Client: The target is bacterial ribosome-binding factor A, with this sequence: MSRQQRISSLLKTEISTLLIKKINDDRIGFISITDIKLSSDLAHAWVYYSQIGNEQEKERTKKGLASATKFIHAELSKMIRYMSIPKLHFRFDESLEKGIKLSKKIDEISQ

The starting minibinder is: MVELLKIALSSLLEFARASGDPEIAAEVSRLRDELDAAGDPSPEQLAQLSERFRRLARELKARVRRERAEERRQQ

Consultant: Every structure and binding effect discussed here is a computed prediction, not a measurement.

Client: What do Leu4His and Arg68Met do to the starting binder?

Consultant: The predicted effect is neutral, so the starting design remains the template. In the binder's first helix, Leu4 rests against the target's Leu96 and Ile100; histidine keeps Leu96 but exchanges Ile100 for Ile52. In the third helix, methionine gives up Arg68's hydrogen bonds to the target's Asn24 and Lys21 backbone, and only grazes Lys21. Those bonds may be dispensable, though the two changes could offset each other.

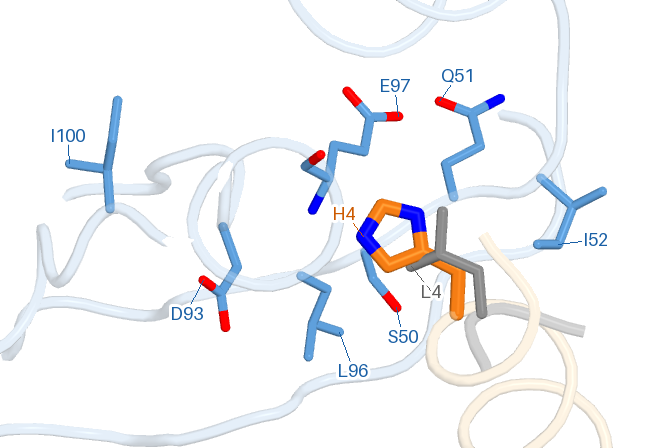
Leu4His, with the old side chain in gray, the new one in orange and target residues, including Ile52, Leu96 and Ile100, in blue. The close-ups each come from a single predicted structure, whose polar contacts are dashed; the description keeps to bonds found in a majority of the models.

Client: What about Leu5Ala?

Consultant: That design is a poorer predicted binder. Leu5, in the first helix, only brushes the target's Ile52, yet with alanine the binder cannot be placed reliably. So faint a contact hardly explains the loss; leucine may also support the binder's own fold.

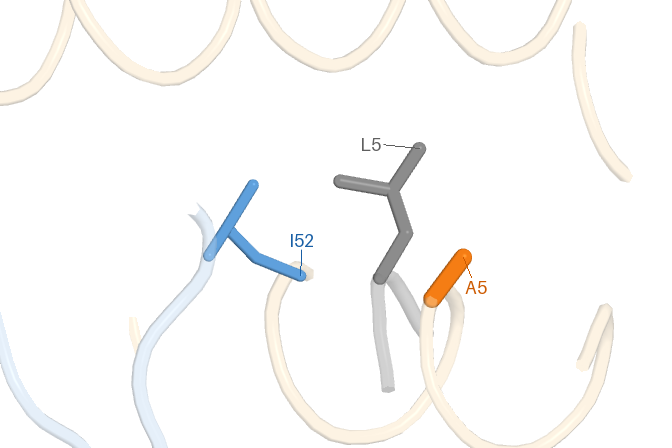
Leu5Ala, laid onto the earlier design's pose, beside the target's Ile52.

Client: How does Ser19Thr fare?

Consultant: It is about level by the score and is not kept. The binder's Ser19 just reaches the target's Lys21, and threonine just reaches Ile20 instead. An extra methyl group seems to matter little at this edge of the interface.

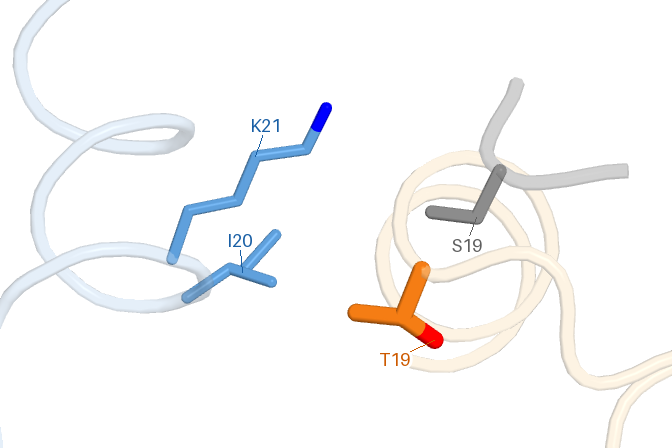
Ser19Thr near the target's Ile20 and Lys21.

Client: And Leu4Val with Glu70Arg?

Consultant: The pair is expected to enhance affinity, and this design becomes the template. Valine keeps leucine's contacts with the target's Leu96 and Ile100 and adds Ile52, so a compact, branched side chain may sit well among these hydrophobic residues. Binder position 70, in the third helix, has no lasting target contact before or after. Its charge reversal could still matter, so neither change can take the credit alone.

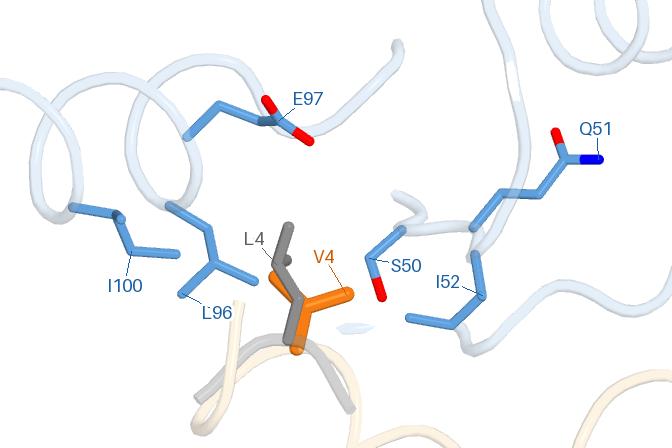
Leu4Val among the target's Ile52, Leu96 and Ile100.

Client: What happens with Ile7Val?

Consultant: Predicted binding is essentially unchanged, and the template stands. Ile7, in the first helix, leans on the target's Leu96. The shorter valine only skims Leu96, Ser32, Thr34 and Ser50, while the binder's Ser11 settles against the target's Ser32. Losing one carbon appears tolerable when the side chain stays hydrophobic.

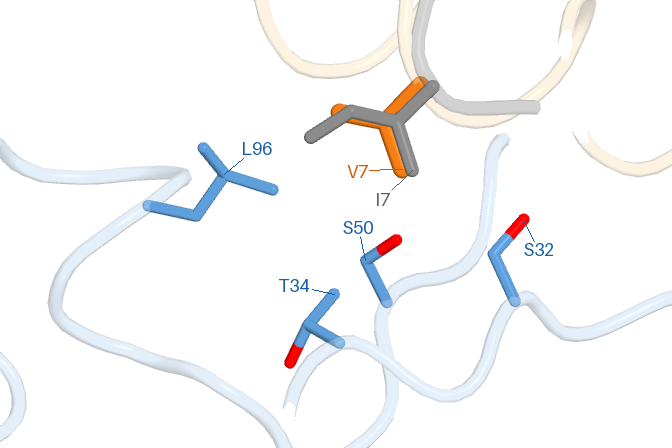
Ile7Val with the target's Ser32, Thr34, Ser50 and Leu96.

Client: How about Leu5Ser together with Phe15Leu?

Consultant: That design is far inferior by the score. In the template's first helix, Leu5 lies against the target's Ile52, and Phe15 against Ile20 and Lys21. After the changes there is no dependable binding arrangement to inspect. Shortening Leu5 was already unfavorable, so a small polar serine is a plausible cause, but the part played by Phe15Leu is unknown.

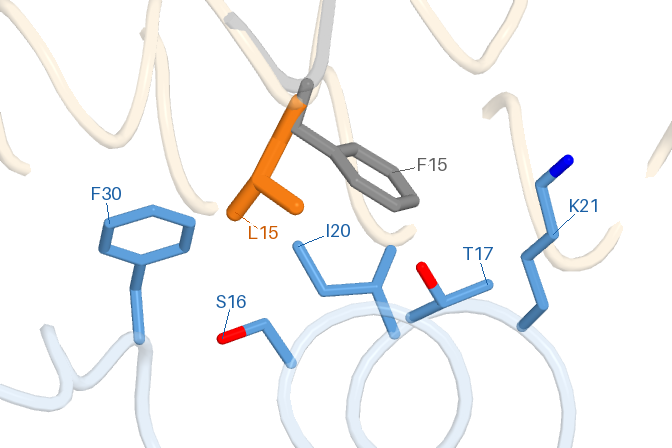
Phe15Leu, laid onto the earlier design's pose, near the target's Ile20, Lys21 and Phe30.

Client: What comes of Phe15Arg, Arg54Ala, Arg65Lys and Arg68Asp?

Consultant: Together they are expected to hurt, and none is kept. The binder's Arg15 leaves the target's Ile20 and Lys21 for Ser16 and Phe30, and hydrogen bonds to the Ile31 backbone. In the third helix, Ala54 loses both the contact with the target's Ile52 and the salt bridge to Glu57. Lys65 swaps a salt bridge to Asp26 for a hydrogen bond to Asn24, while Asp68 turns a faint contact with Lys21 into a salt bridge. The new polar contacts apparently fail to repay the losses, though no single change can be blamed.

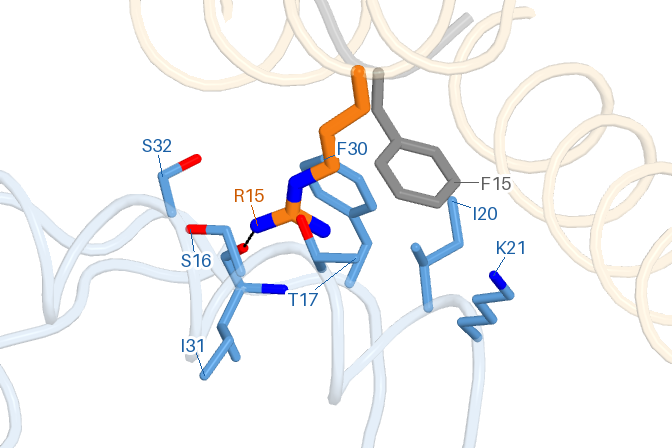
Phe15Arg with the target's Ser16, Ile20, Lys21, Phe30 and Ile31.

Client: And Phe15Ala alone?

Consultant: This design is a much better predicted binder and becomes the template. The phenyl ring lay against the target's Ile20 and Lys21, whereas alanine's methyl group meets Phe30. The binder's Ser11 also closes on the target's Ser32, and its Ala18 gains a backbone hydrogen bond to Lys21. The likely explanation is that the bulky ring held the first helix away from the target, and removing it lets several residues seat more closely.

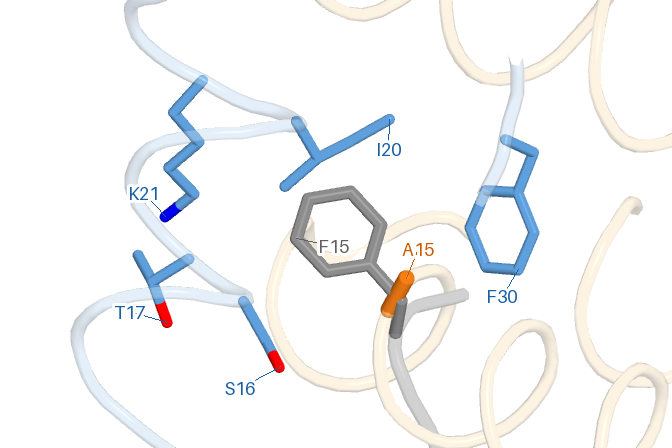
Phe15Ala beside the target's Ile20, Lys21 and Phe30.

Client: What do Val4Ile and Arg54Gln do?

Consultant: They are expected to leave affinity about the same, so the template holds. Isoleucine keeps the target's Leu96 and Ile100 but loses Ile52, which the binder's Ala8 now touches. Glutamine replaces arginine's contact with Ile52 and salt bridge to the target's Glu57 with a hydrogen bond to the Ile52 backbone. In this combination, at least, the salt bridge looks replaceable.

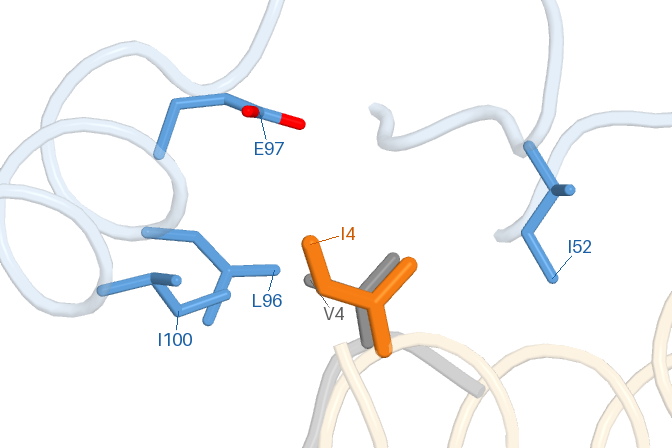
Val4Ile with the target's Ile52, Leu96 and Ile100.

Client: What is the effect of Val64Ala?

Consultant: The predicted effect is negative. Val64, in the third helix, nestles against the target's Ile20 and Lys21, while alanine scarcely reaches Ile20. Valine's two methyl groups probably cover hydrophobic surface that alanine leaves exposed. The same small residue that suits binder position 15 seems too short here.

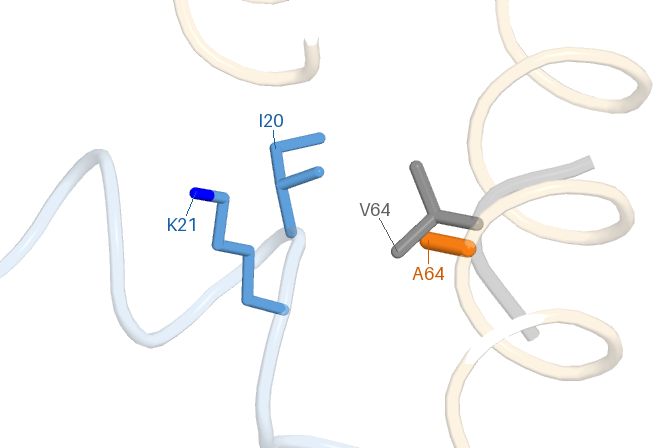
Val64Ala facing the target's Ile20 and Lys21.

Client: How do Ala18Val, Leu49Phe, Ser50Val and Arg54Lys fare together?

Consultant: The design is superior by the score, and all four enter the template. The binder's Val18 rests on the target's Thr17, in place of Ala18's backbone hydrogen bond to Lys21. In the third helix, position 49 makes no persistent target contact with either side chain, and Val50 grazes Ile52 as serine did. Lys54 preserves arginine's contact with Ile52 and salt bridge to Glu57, and the binder's Ala8 gains Ile52 too. Added nonpolar contact may explain the gain, but no individual contribution is isolated.

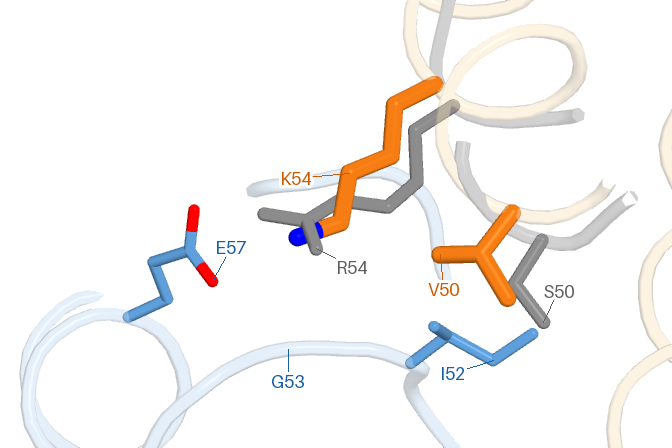
Arg54Lys and Ser50Val near the target's Ile52, Gly53 and Glu57.

Client: What about Ala15Gln?

Consultant: It is expected to reduce affinity. In this template, Ala15 touches both Ile20 and Phe30 of the target; glutamine leaves them for Ser16. The binder's Ala8 also loses Ile52, and its Val18 loses Thr17. A longer side chain seems to unseat the helix, which fits the poorer showing of phenylalanine and of the designs carrying leucine or arginine here.

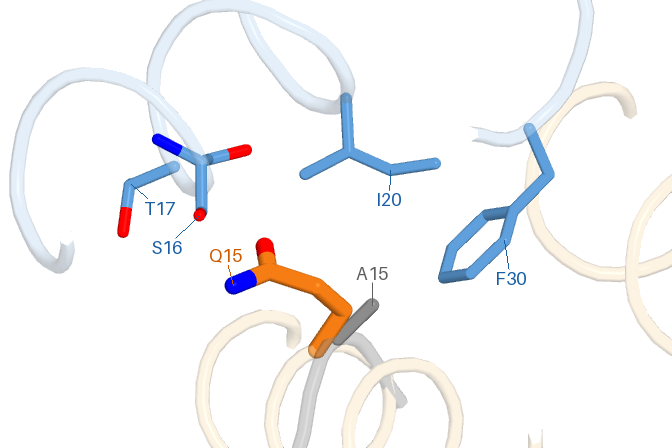
Ala15Gln with the target's Ser16, Thr17, Ile20 and Phe30.

Client: And Val4Gln, Leu12Val, Val18Leu and Arg68Lys?

Consultant: The predicted effect is strongly negative, and the position of the binder on the target becomes uncertain. In the template, Val4 meets the target's Ile52, Leu96 and Ile100, Leu12 meets Phe30, Val18 meets Thr17 and Arg68 meets Lys22. A flexible polar amide in the hydrophobic cluster could be costly, as could a shorter side chain over Phe30, but the four effects cannot be separated.

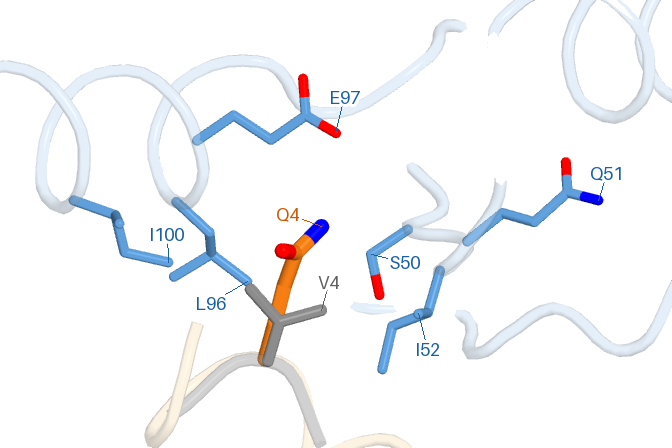
Val4Gln near the target's Ile52, Leu96 and Ile100.

Client: What does Val50Ile do?

Consultant: It is expected neither to help nor to hurt, and valine stays. The longer side chain turns a glancing contact with the target's Ile52 into a fuller one, but the binder's Ala15 loses the target's Ile20. The two shifts may cancel.

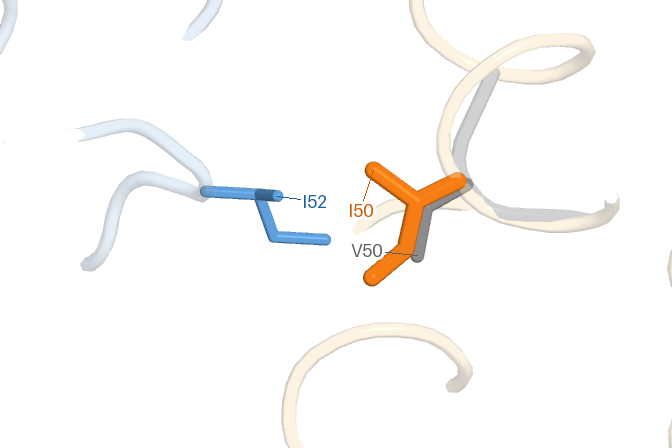
Val50Ile beside the target's Ile52.

Client: How does Ile7Asp turn out?

Consultant: That design is a far poorer predicted binder. Isoleucine's contact with the target's Leu96 disappears, and aspartate finds no stable partner. A new hydrogen bond from the binder's Lys61 to the target's Asp25 backbone does not make up for it. Since valine was tolerated, the likely trouble is a charged group, which prefers water, placed against a hydrophobic surface.

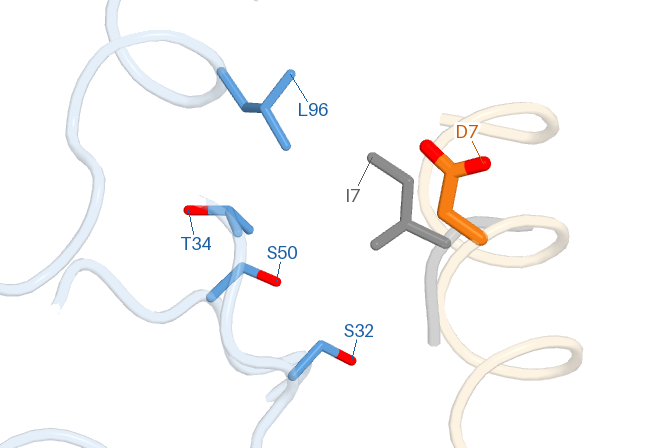
Ile7Asp with the target's Ser32, Thr34, Ser50 and Leu96.

Client: What about Ala8Leu, Ser11Ala, Leu60Tyr and Arg68Leu?

Consultant: They are expected to hurt badly. In the first helix, Leu8 extends alanine's contact with the target's Ile52 to Phe30, Ile31, Ser32 and Gln51, while Ala11 keeps Phe30 but loses the hydrogen bond to Ser32. In the third, Tyr60 only brushes Ile20 and Phe30, where leucine sat firmly on Ile20, and position 68 moves from Lys22 to Asn24. The binder's Met1 gains Ile52, but its Val18 loses Thr17 and its Lys54 loses Ile52. Leu8's wider reach may reflect crowding, though any of the four changes could contribute.

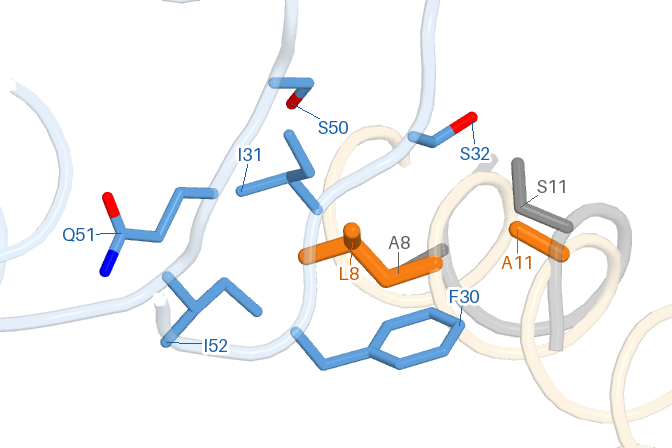
Ala8Leu and Ser11Ala with the target's Phe30, Ile31, Ser32, Gln51 and Ile52.

Client: Which design is best overall?

Consultant: The template carrying Leu4Val, Phe15Ala, Ala18Val, Leu49Phe, Ser50Val, Arg54Lys and Glu70Arg. It is a far better predicted binder than the start, and its interface is modelled with confidence.

Its sequence is: MVEVLKIALSSLLEAARVSGDPEIAAEVSRLRDELDAAGDPSPEQLAQFVERFKRLARELKARVRRERARERRQQ

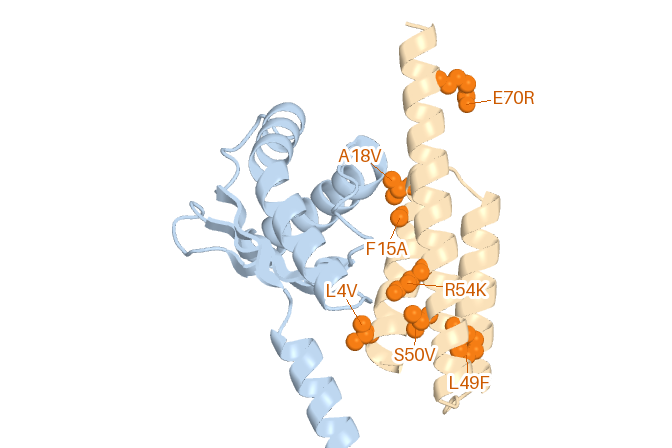
The whole final complex, with the target in pale blue, the binder in pale orange and side chains that differ from the start as orange spheres.

Client: So what does this target want from a binder?

Consultant: The predictions favor a close, mostly hydrophobic fit from the first and third helices. Binder positions 4, 5 and 7 suit aliphatic side chains against the target's Ile52, Leu96 and Ile100. The target's Phe30 is covered by the binder's Ser11, Leu12, Ala15, Phe53 and Ala57, with Ser11 also hydrogen bonding to Ser32. Keeping position 15 small has the clearest support. The target's Ile20 takes the binder's Leu60 and Val64, and Thr17 takes Val18.

At the rim, the binder's Lys54 and Arg65 pair with the target's Glu57 and Asp26, although neither salt bridge is shown to be essential.

The predictions argue against bulk at binder position 15, a negative charge at 7, and trimming Leu5 or Val64 to alanine. Less certainly, because those changes came in groups, they also disfavor glutamine at 4, larger residues at 8 and 60, and losing the hydroxyl of Ser11.